Researcher: This site mixes aromatic rings with charged and polar groups, so a binder has to cover greasy surface without stranding groups that prefer water. The target is a bacterial methyltransferase type 11 domain-containing protein, and the binder is a nanobody.

Target sequence: MKDSTSRFSDRVDNYVKYRPSYPEAVLDCLKTHCGLTSESLIADIGSGTGISSQLFLEHHNTVYGVEPNAEMRSAAERLLGTYQNFHSINGTAEETSLPTGKFDIVVAGQAFHWFDQSRARQEFQRILKPGGWGALIWNERRTDTTPFLRAYEALLLEYATDYQDVNHTRITDDDFAHFFAPDSFSKFTFQNEQIFDLPALTGRVLSSSYCPNQGDAGYDEMLHQLNVIFEDHQTAGRVRFEYDTNVYLGQFA

Starting nanobody: QVQLQESGGGLVQAGGSLRLSCAASERLSGFYGMGWFRQAPGREREFLAQINIGNGITYYAESVKDRTTISRDNAKNTVYLEMNNLNADDTGIYFCAAAIGPDGRLRGELVYWGQGTQVTVSS

In silico complex, binder last:
Amino acid sequence: MKDSTSRFSDRVDNYVKYRPSYPEAVLDCLKTHCGLTSESLIADIGSGTGISSQLFLEHHNTVYGVEPNAEMRSAAERLLGTYQNFHSINGTAEETSLPTGKFDIVVAGQAFHWFDQSRARQEFQRILKPGGWGALIWNERRTDTTPFLRAYEALLLEYATDYQDVNHTRITDDDFAHFFAPDSFSKFTFQNEQIFDLPALTGRVLSSSYCPNQGDAGYDEMLHQLNVIFEDHQTAGRVRFEYDTNVYLGQFA
Amino acid sequence: QVQLQESGGGLVQAGGSLRLSCAASERLSGFYGMGWFRQAPGREREFLAQINIGNGITYYAESVKDRTTISRDNAKNTVYLEMNNLNADDTGIYFCAAAIGPDGRLRGELVYWGQGTQVTVSS
């Protein structure tokens, strides 16, 4: 059990520290296919800690980040506090509290698969301008393209066994197709990566939902095995996480 | 800070049923998943059941799925656990948990925990 003296806000901040950002190619994709400009009005649905909102804010867009959880909203407000064009909204994907017909692009990331997708689709359609775009953006860590990634995935599977079926349930193109149906979508894939030394890799693992809590069985052994895997696969003291950043684009008729 | 309050524990006869409540201090829509764990004396905490708040999908530990139901009442900000056909092995402390991380898993740093409620199954 997590120590009661550990502030929950610190745990959220630690989570943010070890997550990948989105590559700049995502913006280029949206410029090319959705007509994104700095004048485009963005709704970021399920914005969480604000990582996806930050991408658009750096492009000078006005962004409305919709997040129902107060601790996640507070983290986003701390991360994005210097941006005058960020608006933090308490709402859900199904009831955003955003005005009808005002947004050029509605974006959702990792939180997407937890939405009531039918109601969320209706809400996306409501807040979008005619001709506006839905953009679902998904960072997916590669699990099998290098010996390191295969060993790391095996480590997670061994020590996160009580989530076995849930941990291996992956969002697929069919899930995104269901969301856009009966409308079509386009998919674009961009490469992304993170480089870790051992302390950073350890921090990344400890911040993940796959990690046992300190004091649970397997915690100490998992960290020991992580060290072994790192030493077996590091080059110049570093290992590499590879990601595919997928962008699913569609309009709603 | 979010508070989770379990209730409904106590002494239960073998063969009987358990009905626990977990009241959240905030609306359930602020969480991705909620669920239940238990800890028997001298054993590690074990997962029992989870409900995804957004889409209502439920997940159960294989060992209890045939006699266990998780449900929710959004108006009361409450998640429930029902378990039937209890036996002595079901004795332990039952914990409610709520996930705010985007993968919705009830493990790791982005989970609120209740204080737990004792359930004792007598023969």

Modeller: Every structure and outcome here is computed, and none is measured. Numbering runs sequentially along each chain, with no antibody scheme. Each step mutates the parent, the best nanobody so far.

Researcher: Would dropping Y32S with V111K mean missing a better binder?

Modeller: No, predicted binding declines sharply. In the parent, Y32 in CDR1 rests against target A111 and W114, while V111 in CDR3 grazes target F8 and R11. The variant cannot be placed reliably. Losing the ring or adding a charge could be responsible, and neither mutation is kept.

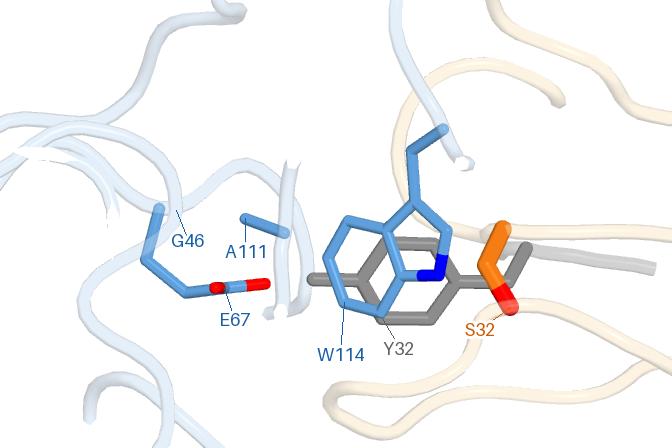
Y32S near target A111 and W114, with the old side chain gray, the new one orange and target residues blue. Throughout, dashed lines are the polar contacts of just the one model drawn; only those that persist from model to model count as bonds in the text.

Researcher: Is G30S a favourable change?

Modeller: It is predicted to be neutral, so the parent stands. The backbone of G30 in CDR1 hydrogen-bonds to target N69. Serine gives up that bond and only brushes target P68 and N69, suggesting the bond is dispensable.

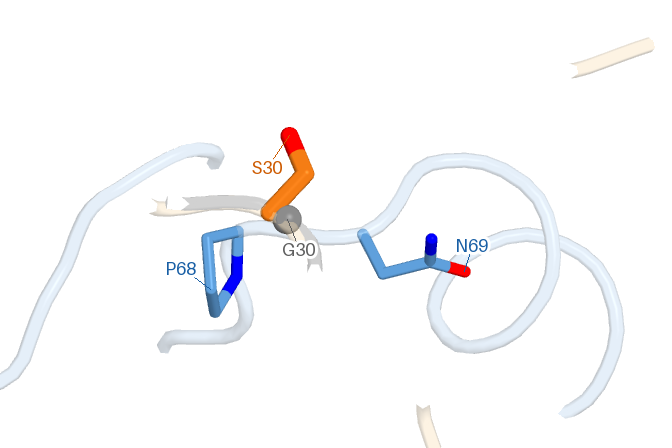
G30S beside target P68 and N69.

Researcher: What's the verdict on Y32L with N52G?

Modeller: Favourable: modelled binding improves greatly, and this becomes the parent. L32 keeps the contact with target W114 but leaves A111, while position 52 in CDR2 nearly loses its contact with W114. Binder N55 now lies against that tryptophan and makes a backbone-to-backbone hydrogen bond with it, and binder E109 meets target S207. Smaller side chains may let CDR2 settle closer, though neither mutation can be credited alone.

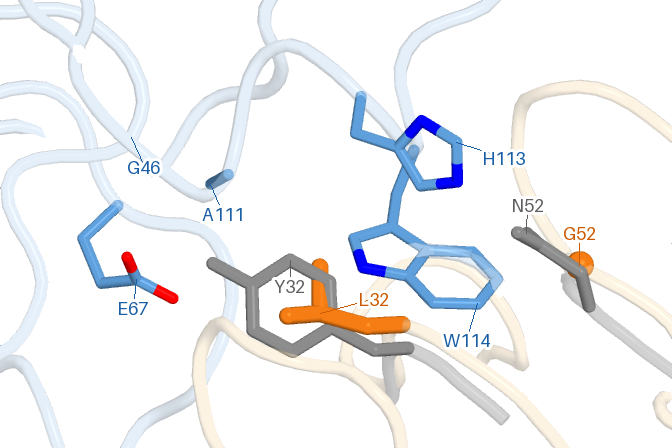
Y32L and N52G around target A111, H113 and W114.

Researcher: Is G30S with N55R harmful or helpful to the complex?

Modeller: Harmful, by prediction, so both are left behind. S30 touches target P68 instead of bonding to N69, which binder Y112 now does. R55 in CDR2 still bonds to the backbone of target H113 and leans on that residue, but loses asparagine's bond and packing with W114. Since G30S was neutral earlier, arginine is the likelier cause.

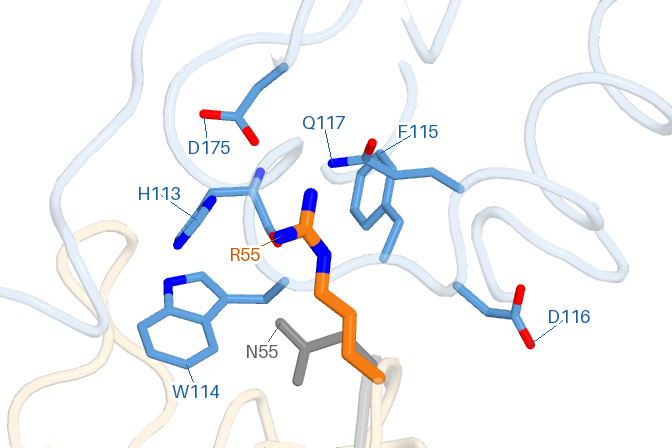
N55R near target H113, W114, F115 and D116.

Researcher: What does Y59L do to affinity?

Modeller: Nothing meaningful; predicted affinity holds steady and Y59 stays. This CDR2 tyrosine skims target D165, whereas leucine rests on target T169, and binder P102 gains contact with target A111. Added contacts need not bring a net benefit.

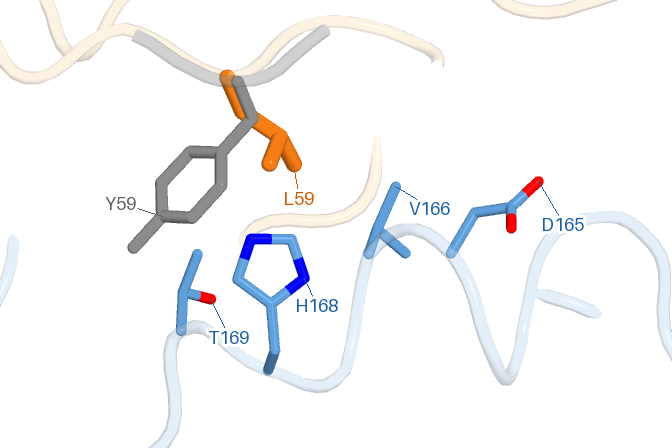
Y59L near target D165 and T169.

Researcher: Gain, loss or no change from N55R with P102Y?

Modeller: A large predicted loss, so the parent stands. R55 again retains the bond to target H113 while losing W114. In CDR3, Y102 preserves proline's packing on target Y15 and Q110 and its backbone bond to W114, but binder E109 leaves target S207. The bulky ring may add strain, though its own contacts don't show it.

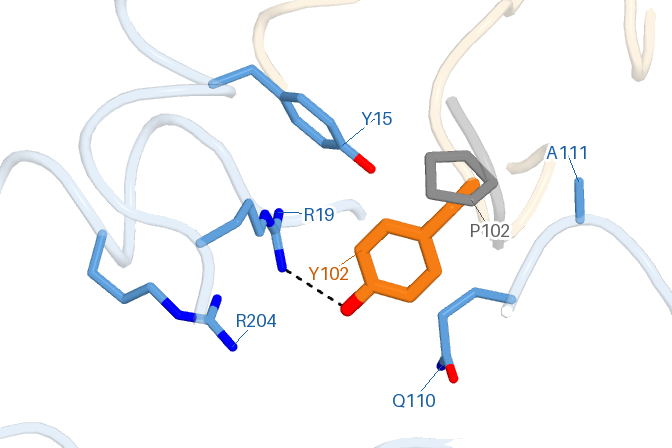
P102Y among target Y15, R19 and Q110.

Researcher: If I drop E109D, am I missing a better binder?

Modeller: No, it is expected to bind about the same, and E109 stays. The shorter CDR3 acid still sits against target R11 and S207, although the backbone hydrogen bond to R11 disappears. Keeping the charge and packing may be enough.

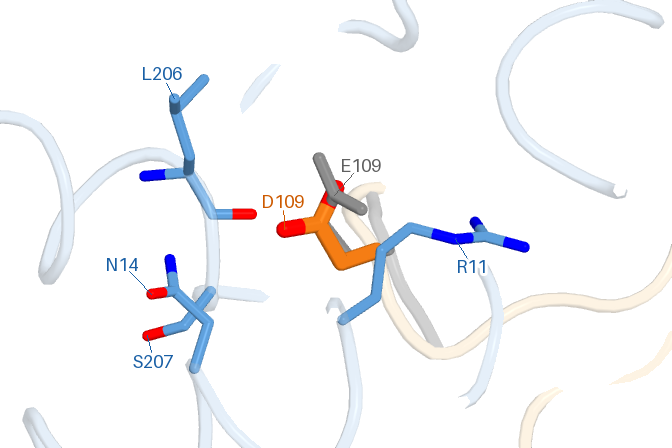
E109D beside target R11 and S207.

Researcher: Would you call G30V favourable?

Modeller: Yes, predicted binding improves, and V30 joins the parent. It trades glycine's backbone bond to target N69 for packing against P68 and N69, while binder Y112 picks up a hydrogen bond to N69. A branched, nonpolar side chain plausibly covers this patch better than glycine can.

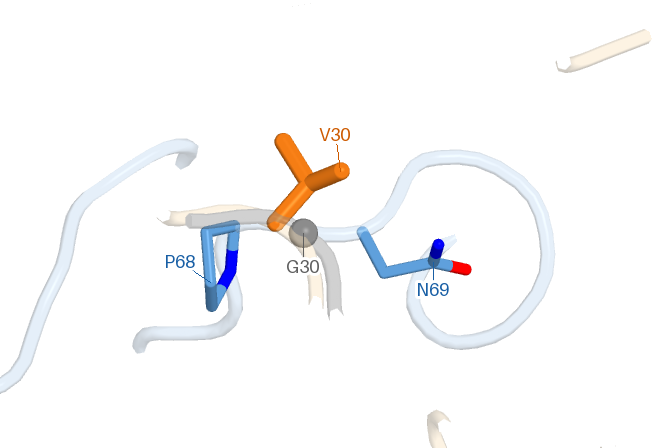
G30V beside target P68 and N69.

Researcher: What's the verdict on I100F with L110I?

Modeller: Unfavourable, with much weaker predicted binding, so neither CDR3 mutation stays. I100 touches target F8, N69 and M72, and phenylalanine loses F8. I110 keeps leucine's contacts with target V12 and Y15 and adds F8 and M72. Elsewhere, binder Y59 loses target W114, and binder E109 loses target N14 and S207. Reshaping this hydrophobic cluster may disturb the wider fit, but the two effects cannot be separated.

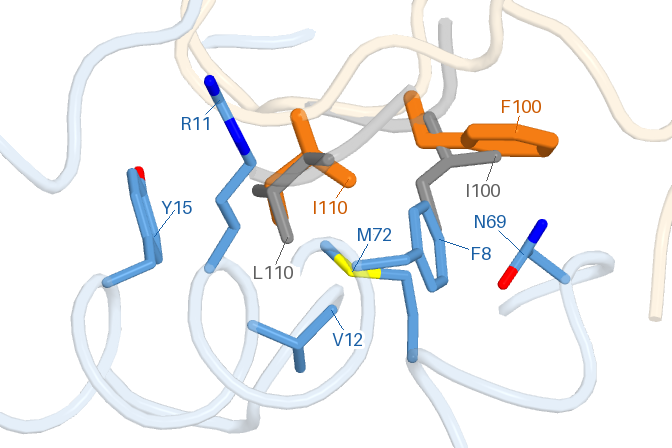
L110I and I100F among target F8, V12, Y15, N69 and M72.

Researcher: Does G104Y with V111D help or harm the complex?

Modeller: It does severe harm in the prediction, and both are discarded. In the parent's CDR3, G104 lightly touches target W114, as V111 does target F8 and R11. The variant has no dependable pose. Tyrosine might crowd the loop or aspartate might be poorly accommodated, but there are no new contacts to judge by.

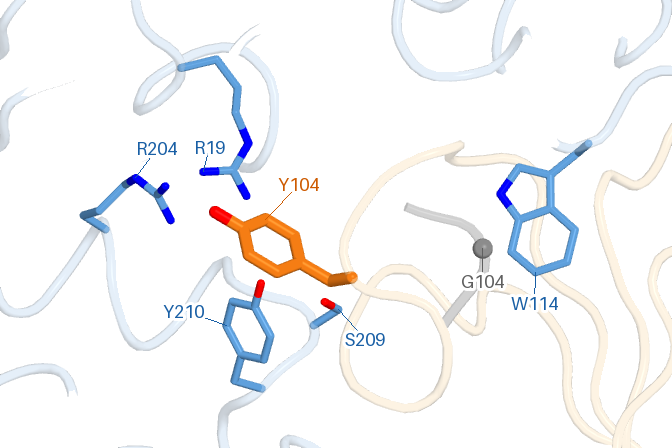
G104Y laid onto the parent's pose, near target R19, W114, S209 and Y210.

Researcher: How does G33A with R105L affect affinity?

Modeller: It raises predicted affinity, and both are carried forward. G33 in CDR1 has no steady contact, whereas alanine's methyl reaches target W114. R105 in CDR3 lies against target V166, S209 and Y210, hydrogen-bonding to the latter two, while leucine merely brushes S209.

The pose also shifts. Binder Q50 replaces Y59 against target W114, and binder D103 exchanges its bond to target S209 for a salt bridge with R19. Binder G108 pairs backbones with target S209, while binder E109 stops packing on target R11. The benefit may come from this rearrangement, with neither mutation isolated.

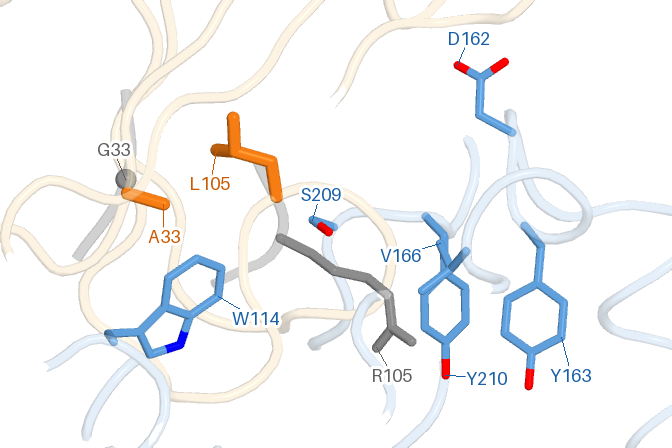
R105L and G33A with target W114, V166, S209 and Y210.

Researcher: Gain, loss or no change from V111Y?

Modeller: No real change in computed binding, so V111 remains. Its backbone bond to target R11 gives way to tyrosine packing on target S209, and binder E109 loses contact with target Y15. These changes may roughly cancel.

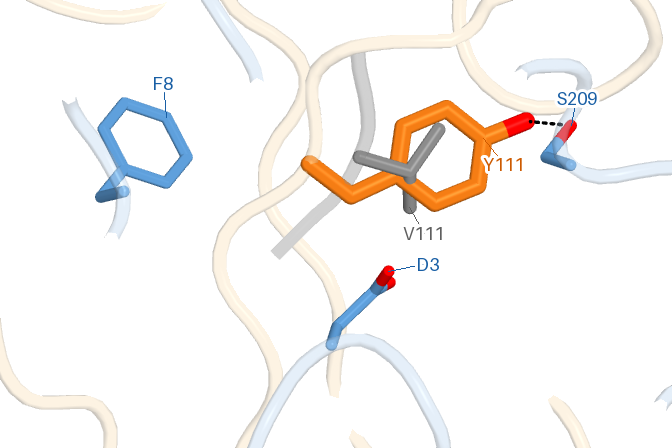
V111Y with target D3, F8 and S209.

Researcher: Would leaving out L106P cost me a better binder?

Modeller: No, modelled binding is about the same, and L106 stays. Both residues let CDR3 rest on target D162 and V166. The proline variant adds a backbone hydrogen bond to target S209, and the contacts don't explain why that brings no gain.

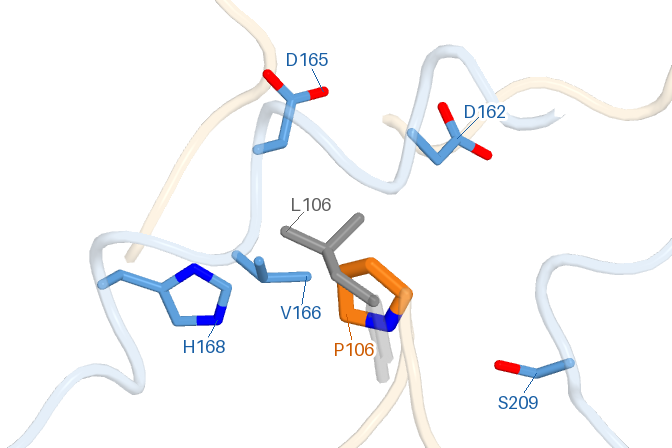
L106P near target D162, V166 and S209.

Researcher: Is L32I with N55D favourable for binding?

Modeller: No, it is predicted to be strongly unfavourable, and the parent stands. I32 keeps target W114 but loses A111. D55 forfeits asparagine's hydrogen bonds to the backbone of target H113 and W114, and only grazes that stretch. Aspartate's side chain cannot donate a hydrogen bond as the amide can, which may matter, although I32 could contribute. A new salt bridge from binder E109 to target R204 does not rescue the pair.

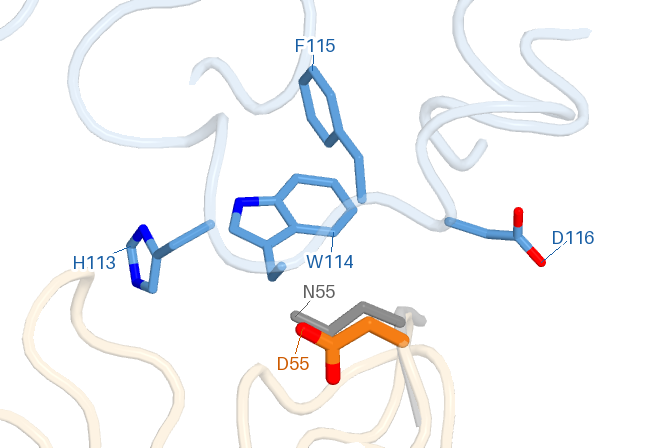
N55D near target H113, W114, F115 and D116.

Researcher: What's the verdict on V30S with G54P?

Modeller: Neutral: predicted binding is about the same, and neither is adopted. S30 loses valine's contact with target P68, but still touches N69 and bonds to it through the backbone. In CDR2, proline rests on target W114 and F115, which G54 only skims, and binder N55 gains a bond to the W114 backbone. Proline might offset the loss of valine, or both mutations might matter little.

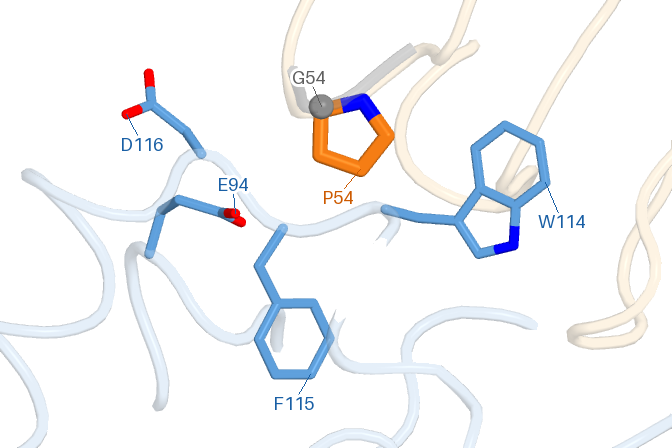
G54P near target E94, W114, F115 and D116.

Researcher: Which design comes out best overall?

Modeller: The one carrying G30V, Y32L, G33A, N52G and R105L. It is predicted to bind far better than the starting nanobody, and its interface is modelled with confidence.

Final nanobody: QVQLQESGGGLVQAGGSLRLSCAASERLSVFLAMGWFRQAPGREREFLAQIGIGNGITYYAESVKDRTTISRDNAKNTVYLEMNNLNADDTGIYFCAAAIGPDGLLRGELVYWGQGTQVTVSS

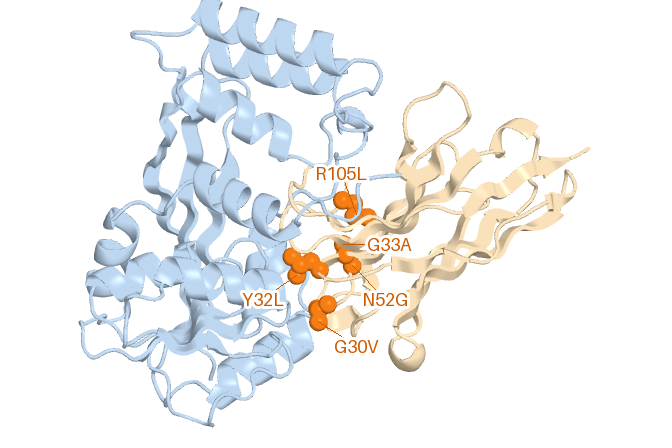
The whole final complex, with the target pale blue, the binder pale orange and side chains that differ from the start as orange spheres.

Researcher: What does this target want from a binder?

Modeller: The predictions favour surrounding target W114 with modest side chains: nonpolar L32 and A33, glycine at 52, and the amides of Q50 and N55, with N55 bonding to the target backbone. They also favour a small hydrophobe at binder position 30, against target P68 and N69.

In CDR3, they favour aliphatic I100 and L110 over the patch formed by target F8, V12, Y15 and M72, with binder P102 against target Q110. The binder's acids, D103 and E109, pair with target R19, and binder G108 bonds to target S209. Binder L106 and R107 cover the region around target D162, Y163 and V166, with proline tolerated at 106. Leucine serves at binder position 105 alongside A33, despite little direct contact.

The predictions argue against arginine or aspartate at binder position 55, serine or isoleucine at 32, aromatic rings at 100, 102 or 104, isoleucine at 110, and a charge at 111. Each of those warnings comes from paired mutations, and the most consistent is to preserve N55's hold on the target backbone.